The target is a peptidylprolyl isomerase, and the binder is a nanobody, numbered sequentially along its chain.

Target: MGVTKETITPGNGTNYPKPGDTVTMHYTGTLENGKKFDSSRDRNEYFVTKIGVGKVIKGWDEGVPQMSLGERAKLTITPDYGYGAAGVGNGLIPGNATLIFDVELIKIN

Starting nanobody: QVQLVESGGGLAQAGGSLRLSCAASGRSISTYNMAWFRQPPGKEREFVAAGSWILGSEYYADSVKGRFTISRDNAKNTVYLQMNSLKPEDTAVYYCAAASILSDAEEDNIQYWGQGTQVTVSS

The predicted pose of the binder on its target:
Amino acid sequence: MGVTKETITPGNGTNYPKPGDTVTMHYTGTLENGKKFDSSRDRNEYFVTKIGVGKVIKGWDEGVPQMSLGERAKLTITPDYGYGAAGVGNGLIPGNATLIFDVELIKIN
Amino acid sequence: QVQLVESGGGLAQAGGSLRLSCAASGRSISTYNMAWFRQPPGKEREFVAAGSWILGSEYYADSVKGRFTISRDNAKNTVYLQMNSLKPEDTAVYYCAAASILSDAEEDNIQYWGQGTQVTVSS
């Protein structure tokens, strides 16, 4: 609840991020209507963050640890695990938005 | 890939006002949580203000709350810091900063920093 994961491409099924791990990711974020609001792939830059420790939105903190190394997945994130009633980006992500992330786990640590 | 350039710093009297600008290039600021930090003389860099990605409102350090206002103009790709009721302790180099909208604008989450602009407040 809050975040669901649908595997697009399986990972290795054995290496999963743990709280405090540094993950290297690609992502594309869209709204339910398909509008893209952000993508690391468009920047041609990996996104690197600690996971499971409150450094990113809750949907990522709970969803990414369910992915194994090399996995590409769709995360569907309810508003309370995303940006809530307020939204972000001066209307880029409206309030109470469900977020869809196409994510890829490239590296752990 | 994103360049941030601050301007508008300078000398002000206590009780006065200044408006800092941060011009961004390379990418739109609408995909970032934009923030201001400052480094007072001889001290560590400290948080000043950011747009809250969770609360939908701006967030400020207690020392500047009610006096400073962060805003943005997406058409100009520019972020502002309006500084009112300036005090000598506001003297610092002020930095514009950008974090992913996935992250809050804590210092450890900043992806891009500006070069800084000096603000000096005389008594």

All structures and changes in binding described here are computed predictions, unconfirmed by measurement.

## Trial 1: positions 101 and 109

In the binder's CDR3, Ile101 makes a backbone hydrogen bond to target Tyr83, and Asn109 grazes target Lys55. What does Ile101→Asn/Asn109→Gln do?

It brings a large predicted loss against the starting design, the first incumbent. No reliable pose emerges, so the cause is uncertain, but position 101 may need a nonpolar side chain.

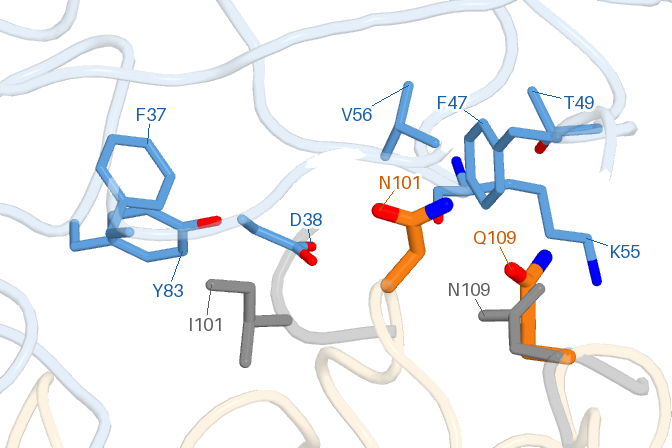
Ile101→Asn/Asn109→Gln is laid onto the incumbent's pose near target Tyr83 and Lys55, with old side chains gray, new ones orange and target residues blue. Only one of the repeated predictions is pictured each time, with dashes for its possible hydrogen bonds; the discussion ignores those that don't recur across predictions.

## Trial 2: positions 53, 100, 102 and 106

Binder Trp53, in CDR2, rests on target Ile57 and Tyr83, Ser100 lies against Phe47, and Glu106 has no steady partner. Leu102 nestles among the target's Tyr27, Phe47, Ile57, Trp60 and Phe101, pairing backbones with Ile57. How does Trp53→Ser/Ser100→Arg/Leu102→Asp/Glu106→Asp fare?

The variant is expected to be a much weaker binder and cannot be placed confidently. Burying a carboxylate in that aromatic pocket is probably costly, though four substitutions share the blame.

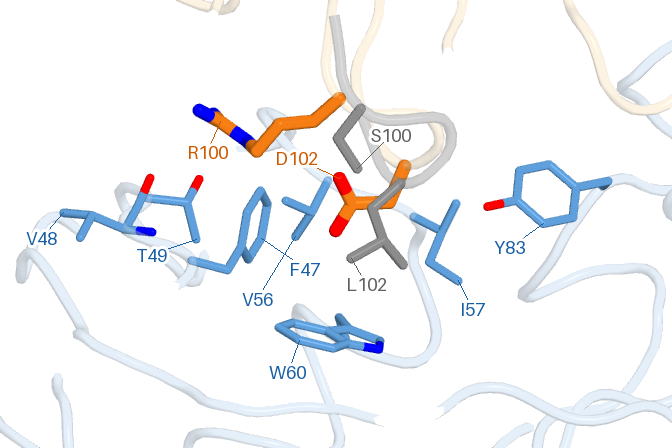
Leu102→Asp/Ser100→Arg is overlaid on the incumbent's pose near target Phe47, Ile57 and Trp60.

## Trial 3: positions 100 and 108

Binder Ser100 touches target Phe47, while Asp108 forms a salt bridge with target Lys55. What follows from Ser100→Gly/Asp108→Ser?

The modelled interface deteriorates sharply, leaving no dependable pose. Glycine may loosen the loop, and serine cannot supply the charge for a salt bridge.

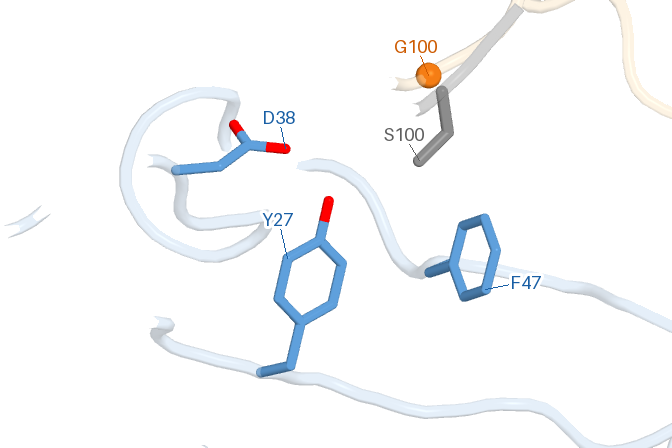
Ser100→Gly is shown with target Tyr27, Asp38 and Phe47.

## Trial 4: positions 102 and 108

What happens when Leu102→Glu/Asp108→Asn alters both the binder's pocket residue and its partner for target Lys55?

A large predicted loss results, with the binding mode unresolved. Glutamate is longer than aspartate but presumably just as hard to strip of water, and asparagine removes the charge at 108.

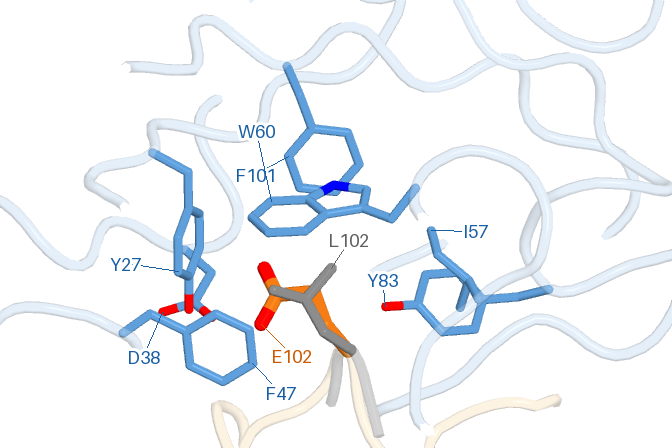
Leu102→Glu is laid onto the incumbent's pose among target Tyr27, Phe47, Trp60 and Phe101.

## Trial 5: positions 100 and 103

Binder Ser100 sits on target Phe47, and Ser103 brushes Lys55 and Val56. How does Ser100→Thr/Ser103→Arg compare with the incumbent?

It is a poorer predicted binder, with no trustworthy pose. Threonine's branch may crowd position 100, or arginine may be repelled by target Lys55.

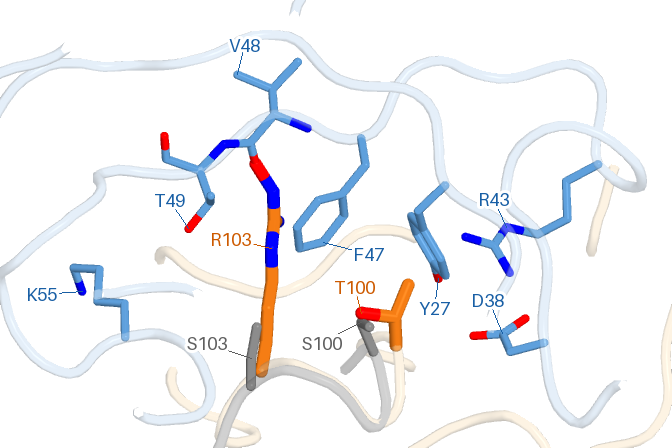
Ser103→Arg/Ser100→Thr appears with target Phe47, Thr49 and Lys55.

## Trial 6: positions 27, 31, 101 and 103

In CDR1, Arg27 lies against the like-charged target Arg43, and Thr31 skims Phe37, Asp38 and Leu92. In CDR3, Ile101 bonds to target Tyr83 and Ser103 grazes Lys55 and Val56. What comes of Arg27→Gln/Thr31→Val/Ile101→Leu/Ser103→Gln?

Predicted binding is about unchanged, and the incumbent stays. Gln27 loses contact, Val31 behaves like threonine, and Leu101 keeps the backbone bond while adding target Val88. Gln103 meets Phe47 and hydrogen-bonds to Thr49, and binder Glu106 gains a salt bridge with Lys55. Extra contacts evidently need not add up to an advantage.

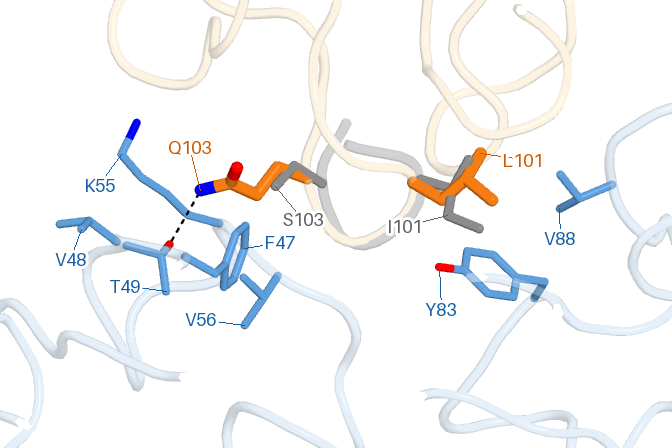
Ile101→Leu/Ser103→Gln is shown with target Phe47, Thr49, Tyr83 and Val88.

## Trial 7: positions 102 and 109

Binder Leu102 fills the aromatic pocket, and Asn109 only just reaches target Lys55. What is the effect of Leu102→Lys/Asn109→Met?

The design is expected to be a far weaker binder, and its placement is uncertain. The pocket seems no more hospitable to a positive charge than to a negative one.

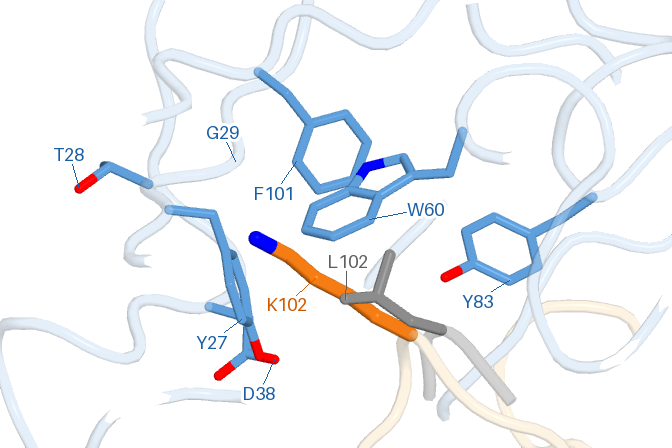
Leu102→Lys is overlaid on the incumbent's pose near target Tyr27, Trp60 and Phe101.

## Trial 8: positions 30, 56, 100 and 112

Binder Ser30 brushes target Gly89 and Leu92, Gly56 has no lasting contact, Ser100 touches Phe47, and Tyr112 hydrogen-bonds to Glu45. Where does Ser30→Thr/Gly56→Gln/Ser100→Thr/Tyr112→Ile lead?

It leads to a predicted loss, without a credible pose. Thr100 has now appeared in two losses, which is consistent with limited room there but does not prove it.

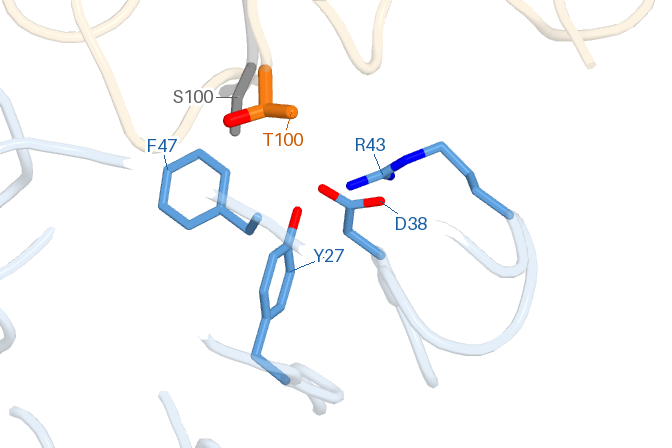
Ser100→Thr appears beside target Tyr27, Asp38 and Phe47.

## Trial 9: positions 30 and 108

With binder Ser30 near target Gly89 and Leu92, and Asp108 paired with Lys55, what does Ser30→Met/Asp108→Gln do?

The modelled interface deteriorates, and no pose is well supported. All three neutral replacements of Asp108 accompany losses, so its charge may matter, though none comes alone.

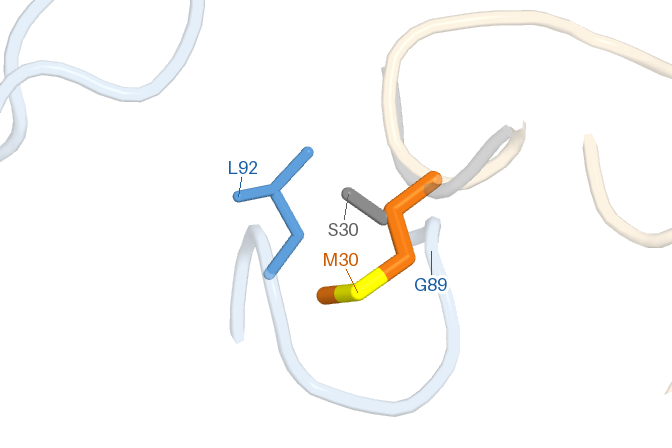
Ser30→Met is shown with target Gly89 and Leu92.

## Trial 10: positions 27 and 54

Binder Arg27 faces target Arg43, while Ile54 in CDR2 has no steady contact. How does Arg27→Asp/Ile54→Trp turn out?

There is no real predicted change, so neither substitution is kept. Asp27 forms a salt bridge with Arg43, and Trp54 lies on target Gly54 and Lys55. These favorable-looking contacts do not explain the flat result.

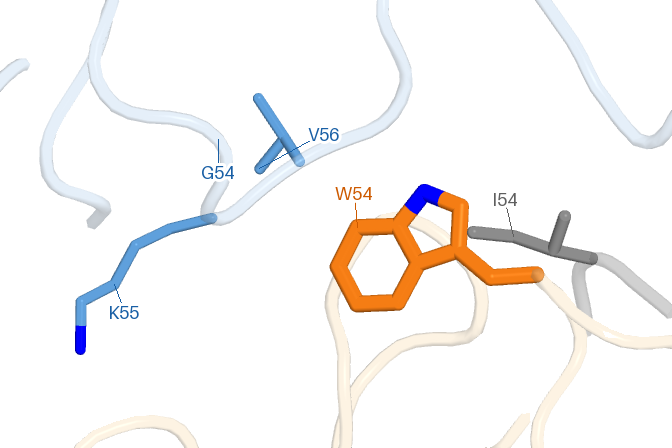
Ile54→Trp is shown against target Gly54, Lys55 and Val56.

## Trial 11: positions 53 and 103

Binder Trp53 covers target Ile57 and Tyr83, and Ser103 lightly touches Lys55 and Val56. What follows from Trp53→Thr/Ser103→Tyr?

This is a poorer predicted binder, lacking a reliable pose. Threonine, like serine earlier, probably cannot replace the broad indole surface, although tyrosine may also fit badly at 103.

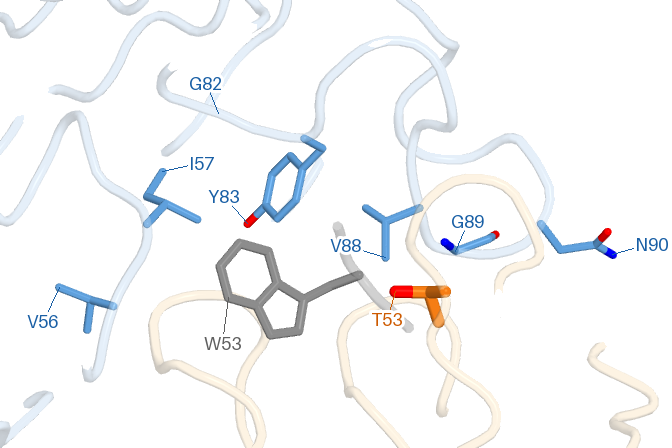
Trp53→Thr is laid onto the incumbent's pose near target Ile57, Tyr83 and Val88.

## Trial 12: positions 104 and 112

Binder Asp104 grazes target Gly54 and Lys55, and Tyr112 hydrogen-bonds to Glu45. What does Asp104→Phe/Tyr112→Arg bring?

It brings a predicted gain and becomes the incumbent. Phe104 lies against Lys55 and forms a backbone hydrogen bond with it, while Arg112 has no steady partner. Elsewhere, binder Ile54 settles on Ile57, Ile101 on Tyr83, and Glu106 pairs with Lys55, as Arg27 eases off Arg43. A ring along the lysine's aliphatic stem is the likelier cause, though the substitutions are not separated.

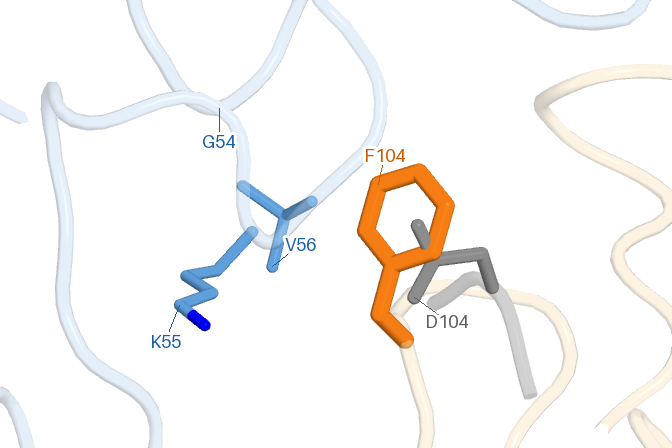
Asp104→Phe is shown with target Gly54, Lys55 and Val56.

## Trial 13: positions 28 and 104

Binder Ser28 makes no lasting contact, and Phe104 holds target Lys55 by side chain and backbone. How does Ser28→Thr/Phe104→Val compare?

It is expected to be a weaker binder. Thr28 stays free, and Val104 keeps both interactions, while binder Ile101 gains target Phe37 and Trp53 loses Gly89. Valine probably covers less of the lysine than the ring does.

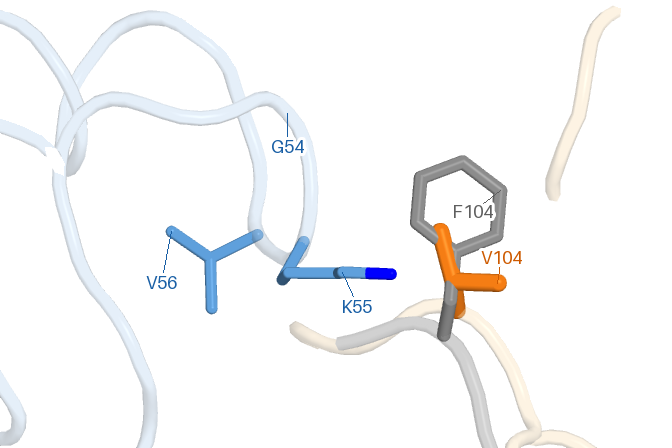
Phe104→Val appears beside target Gly54, Lys55 and Val56.

## Trial 14: positions 54 and 103

Binder Ile54 now rests on target Val56 and Ile57, and Ser103 skims Phe47, Lys55 and Val56. What comes of Ile54→Phe/Ser103→Glu?

The predicted loss is large, and the pose is left in doubt. Since glutamine was tolerated at 103 and tryptophan at 54 on the earlier incumbent, bulk alone is a weak explanation. A charge beside Phe47 and Val56 may be the trouble.

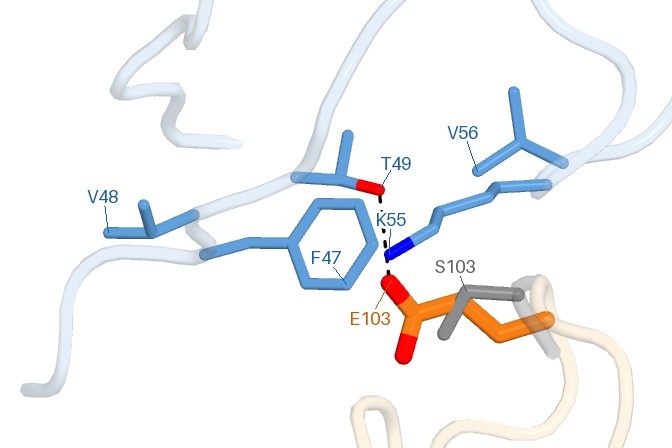
Ser103→Glu is shown with target Phe47, Lys55 and Val56.

## Trial 15: positions 102 and 111

Binder Leu102 occupies the aromatic pocket, and Gln111 leans on target Arg43. What happens with Leu102→Ile/Gln111→Lys?

The modelled interface deteriorates greatly. Ile102 retains the aromatic contacts and the backbone bond to Ile57 and adds one to Tyr83, but no longer packs against Ile57. Lys111 pairs with target Glu45 yet sits near the positive Arg43. Binder Ser100 and Arg112 gain polar contacts, while Thr31, Ile54 and Ile101 lose nonpolar ones. Either isoleucine's different branching or the charge repulsion could be responsible.

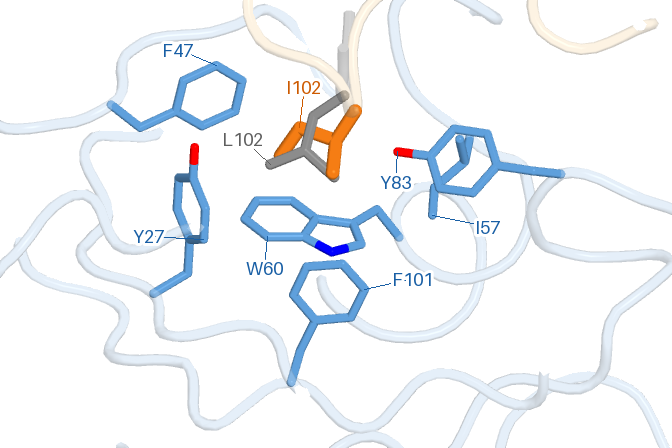
Leu102→Ile is shown among target Tyr27, Phe47, Ile57, Trp60 and Phe101.

## Trial 16: positions 31 and 102 to 104

Binder Thr31 touches target Leu92, Leu102 fills the pocket, Ser103 skims its edge, and Phe104 lies on Lys55. How does Thr31→Asp/Leu102→Asn/Ser103→Val/Phe104→Asp fare?

It is a far poorer predicted binder, with no convincing pose. Putting a polar amide in the pocket while removing the ring at 104 plausibly undoes the core of the interface.

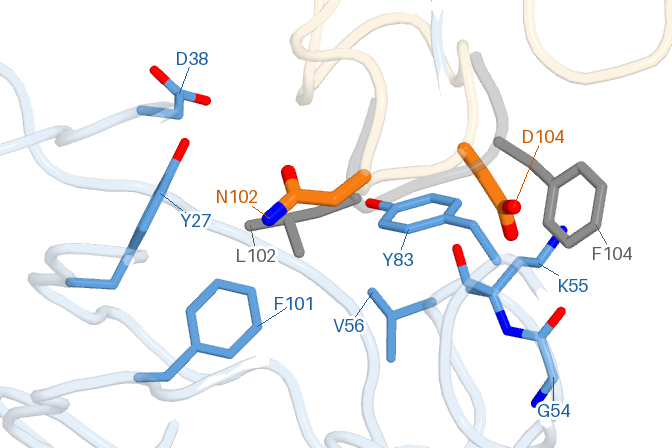
Leu102→Asn/Phe104→Asp is overlaid on the incumbent's pose near target Tyr27, Lys55 and Phe101.

## Trial 17: positions 100 and 106

Binder Ser100 touches target Phe47, and Glu106 lies along Lys55 in a salt bridge. What is the effect of Ser100→Ala/Glu106→Asp?

The modelled interface improves, and both substitutions enter the incumbent. Ala100 keeps the Phe47 contact and Asp106 the salt bridge. Binder Leu102 trades packing against Ile57 and Phe101 for Val56 and a backbone bond to Tyr83. Alanine may suit a tight, nonpolar spot without glycine's flexibility, though Asp106 could equally contribute.

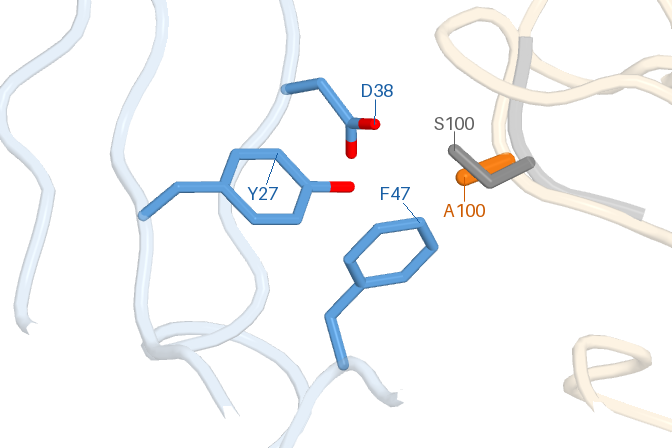
Ser100→Ala appears with target Tyr27, Asp38 and Phe47.

## Trial 18: positions 28 and 30

Binder Ser28 has no steady partner, and Ser30 brushes target Val88, Gly89 and Leu92. What does Ser28→Thr/Ser30→Ile do?

Predicted binding stays level, and the incumbent stands. Thr28 remains free, and Ile30 reaches Leu92, but binder Thr31 loses that same residue and Ile54 loses Val56. The exchanges may simply cancel.

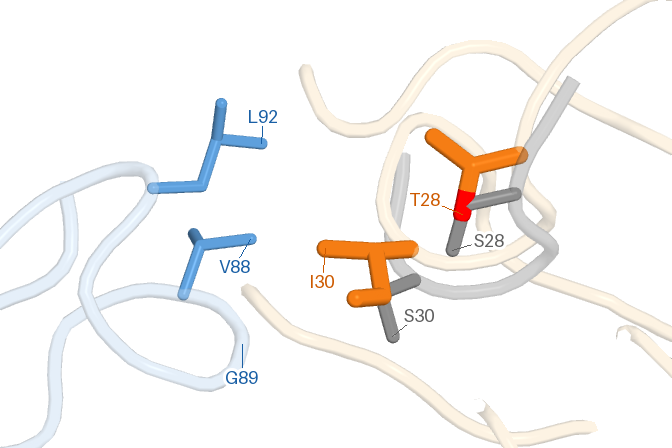
Ser30→Ile/Ser28→Thr is shown near target Val88, Gly89 and Leu92.

## Trial 19: positions 28, 30, 31 and 108

Binder Ser28 is free, Ser30 grazes the target loop around Gly89, Thr31 touches Leu92, and Asp108 now only brushes Val48. What follows from Ser28→Thr/Ser30→Ile/Thr31→Phe/Asp108→Glu?

The variant is expected to be a stronger binder and becomes the incumbent. Thr28 stays free, Ile30 lies on Gly89, Phe31 covers Leu92, and Glu108 skims Val48, Thr49 and Lys50. Binder Asp106 closes onto Lys55 and Asn109 hydrogen-bonds to Thr49, while Ile54 loses Val56. Because the first two substitutions were neutral together, the gain probably needs Phe31, Glu108 or both.

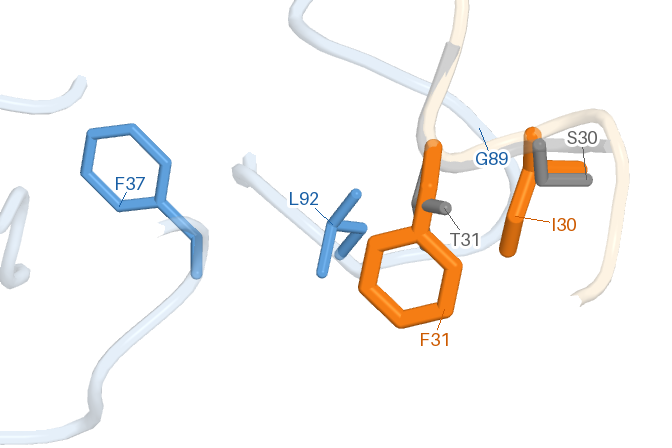
Ser30→Ile/Thr31→Phe is shown with target Phe37, Gly89 and Leu92.

## What the target wants

The best design comes from trial 19 and also carries the substitutions of trials 12 and 17. It is a far better predicted binder than the start, with a confidently modelled interface.

Final nanobody: QVQLVESGGGLAQAGGSLRLSCAASGRTIIFYNMAWFRQPPGKEREFVAAGSWILGSEYYADSVKGRFTISRDNAKNTVYLQMNSLKPEDTAVYYCAAAAILSFADEENIQRWGQGTQVTVSS

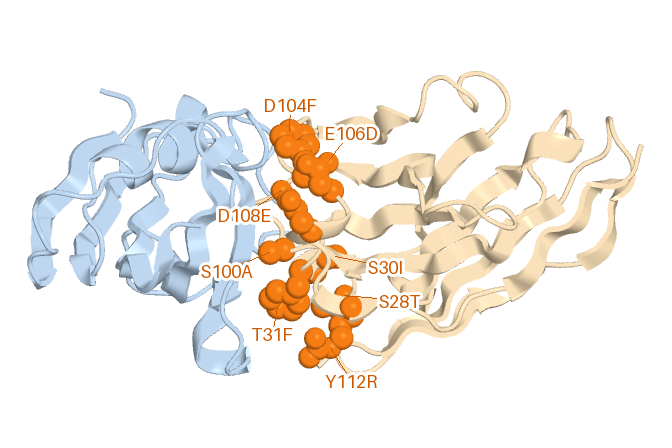
The final complex has the target in pale blue, the binder in pale orange and the side chains that differ from the start as orange spheres.

The predictions favor a CDR3 anchored by Leu102 among the target's Tyr27, Phe47, Val56 and Trp60, with backbone bonds to Ile57 and Tyr83. Around it they favor alanine at binder position 100, an aliphatic residue at 101, serine or perhaps glutamine at 103, and phenylalanine at 104 along target Lys55. An acid at 106 pairs with that lysine, an acid is retained at 108, and Arg112 ends up paired with target Glu45. Binder Trp53 and Ile54 cover the patch around target Tyr83, while nonpolar residues at 30 and 31 meet Gly89 and Leu92.

The predictions argue against replacing Leu102, especially with a polar or charged residue, and against shrinking Trp53 or Phe104. They also disfavor glycine or anything larger than serine at 100, a charge at 103, and a neutral residue at 108. Every trial combines substitutions, so these preferences are inferences from recurring patterns.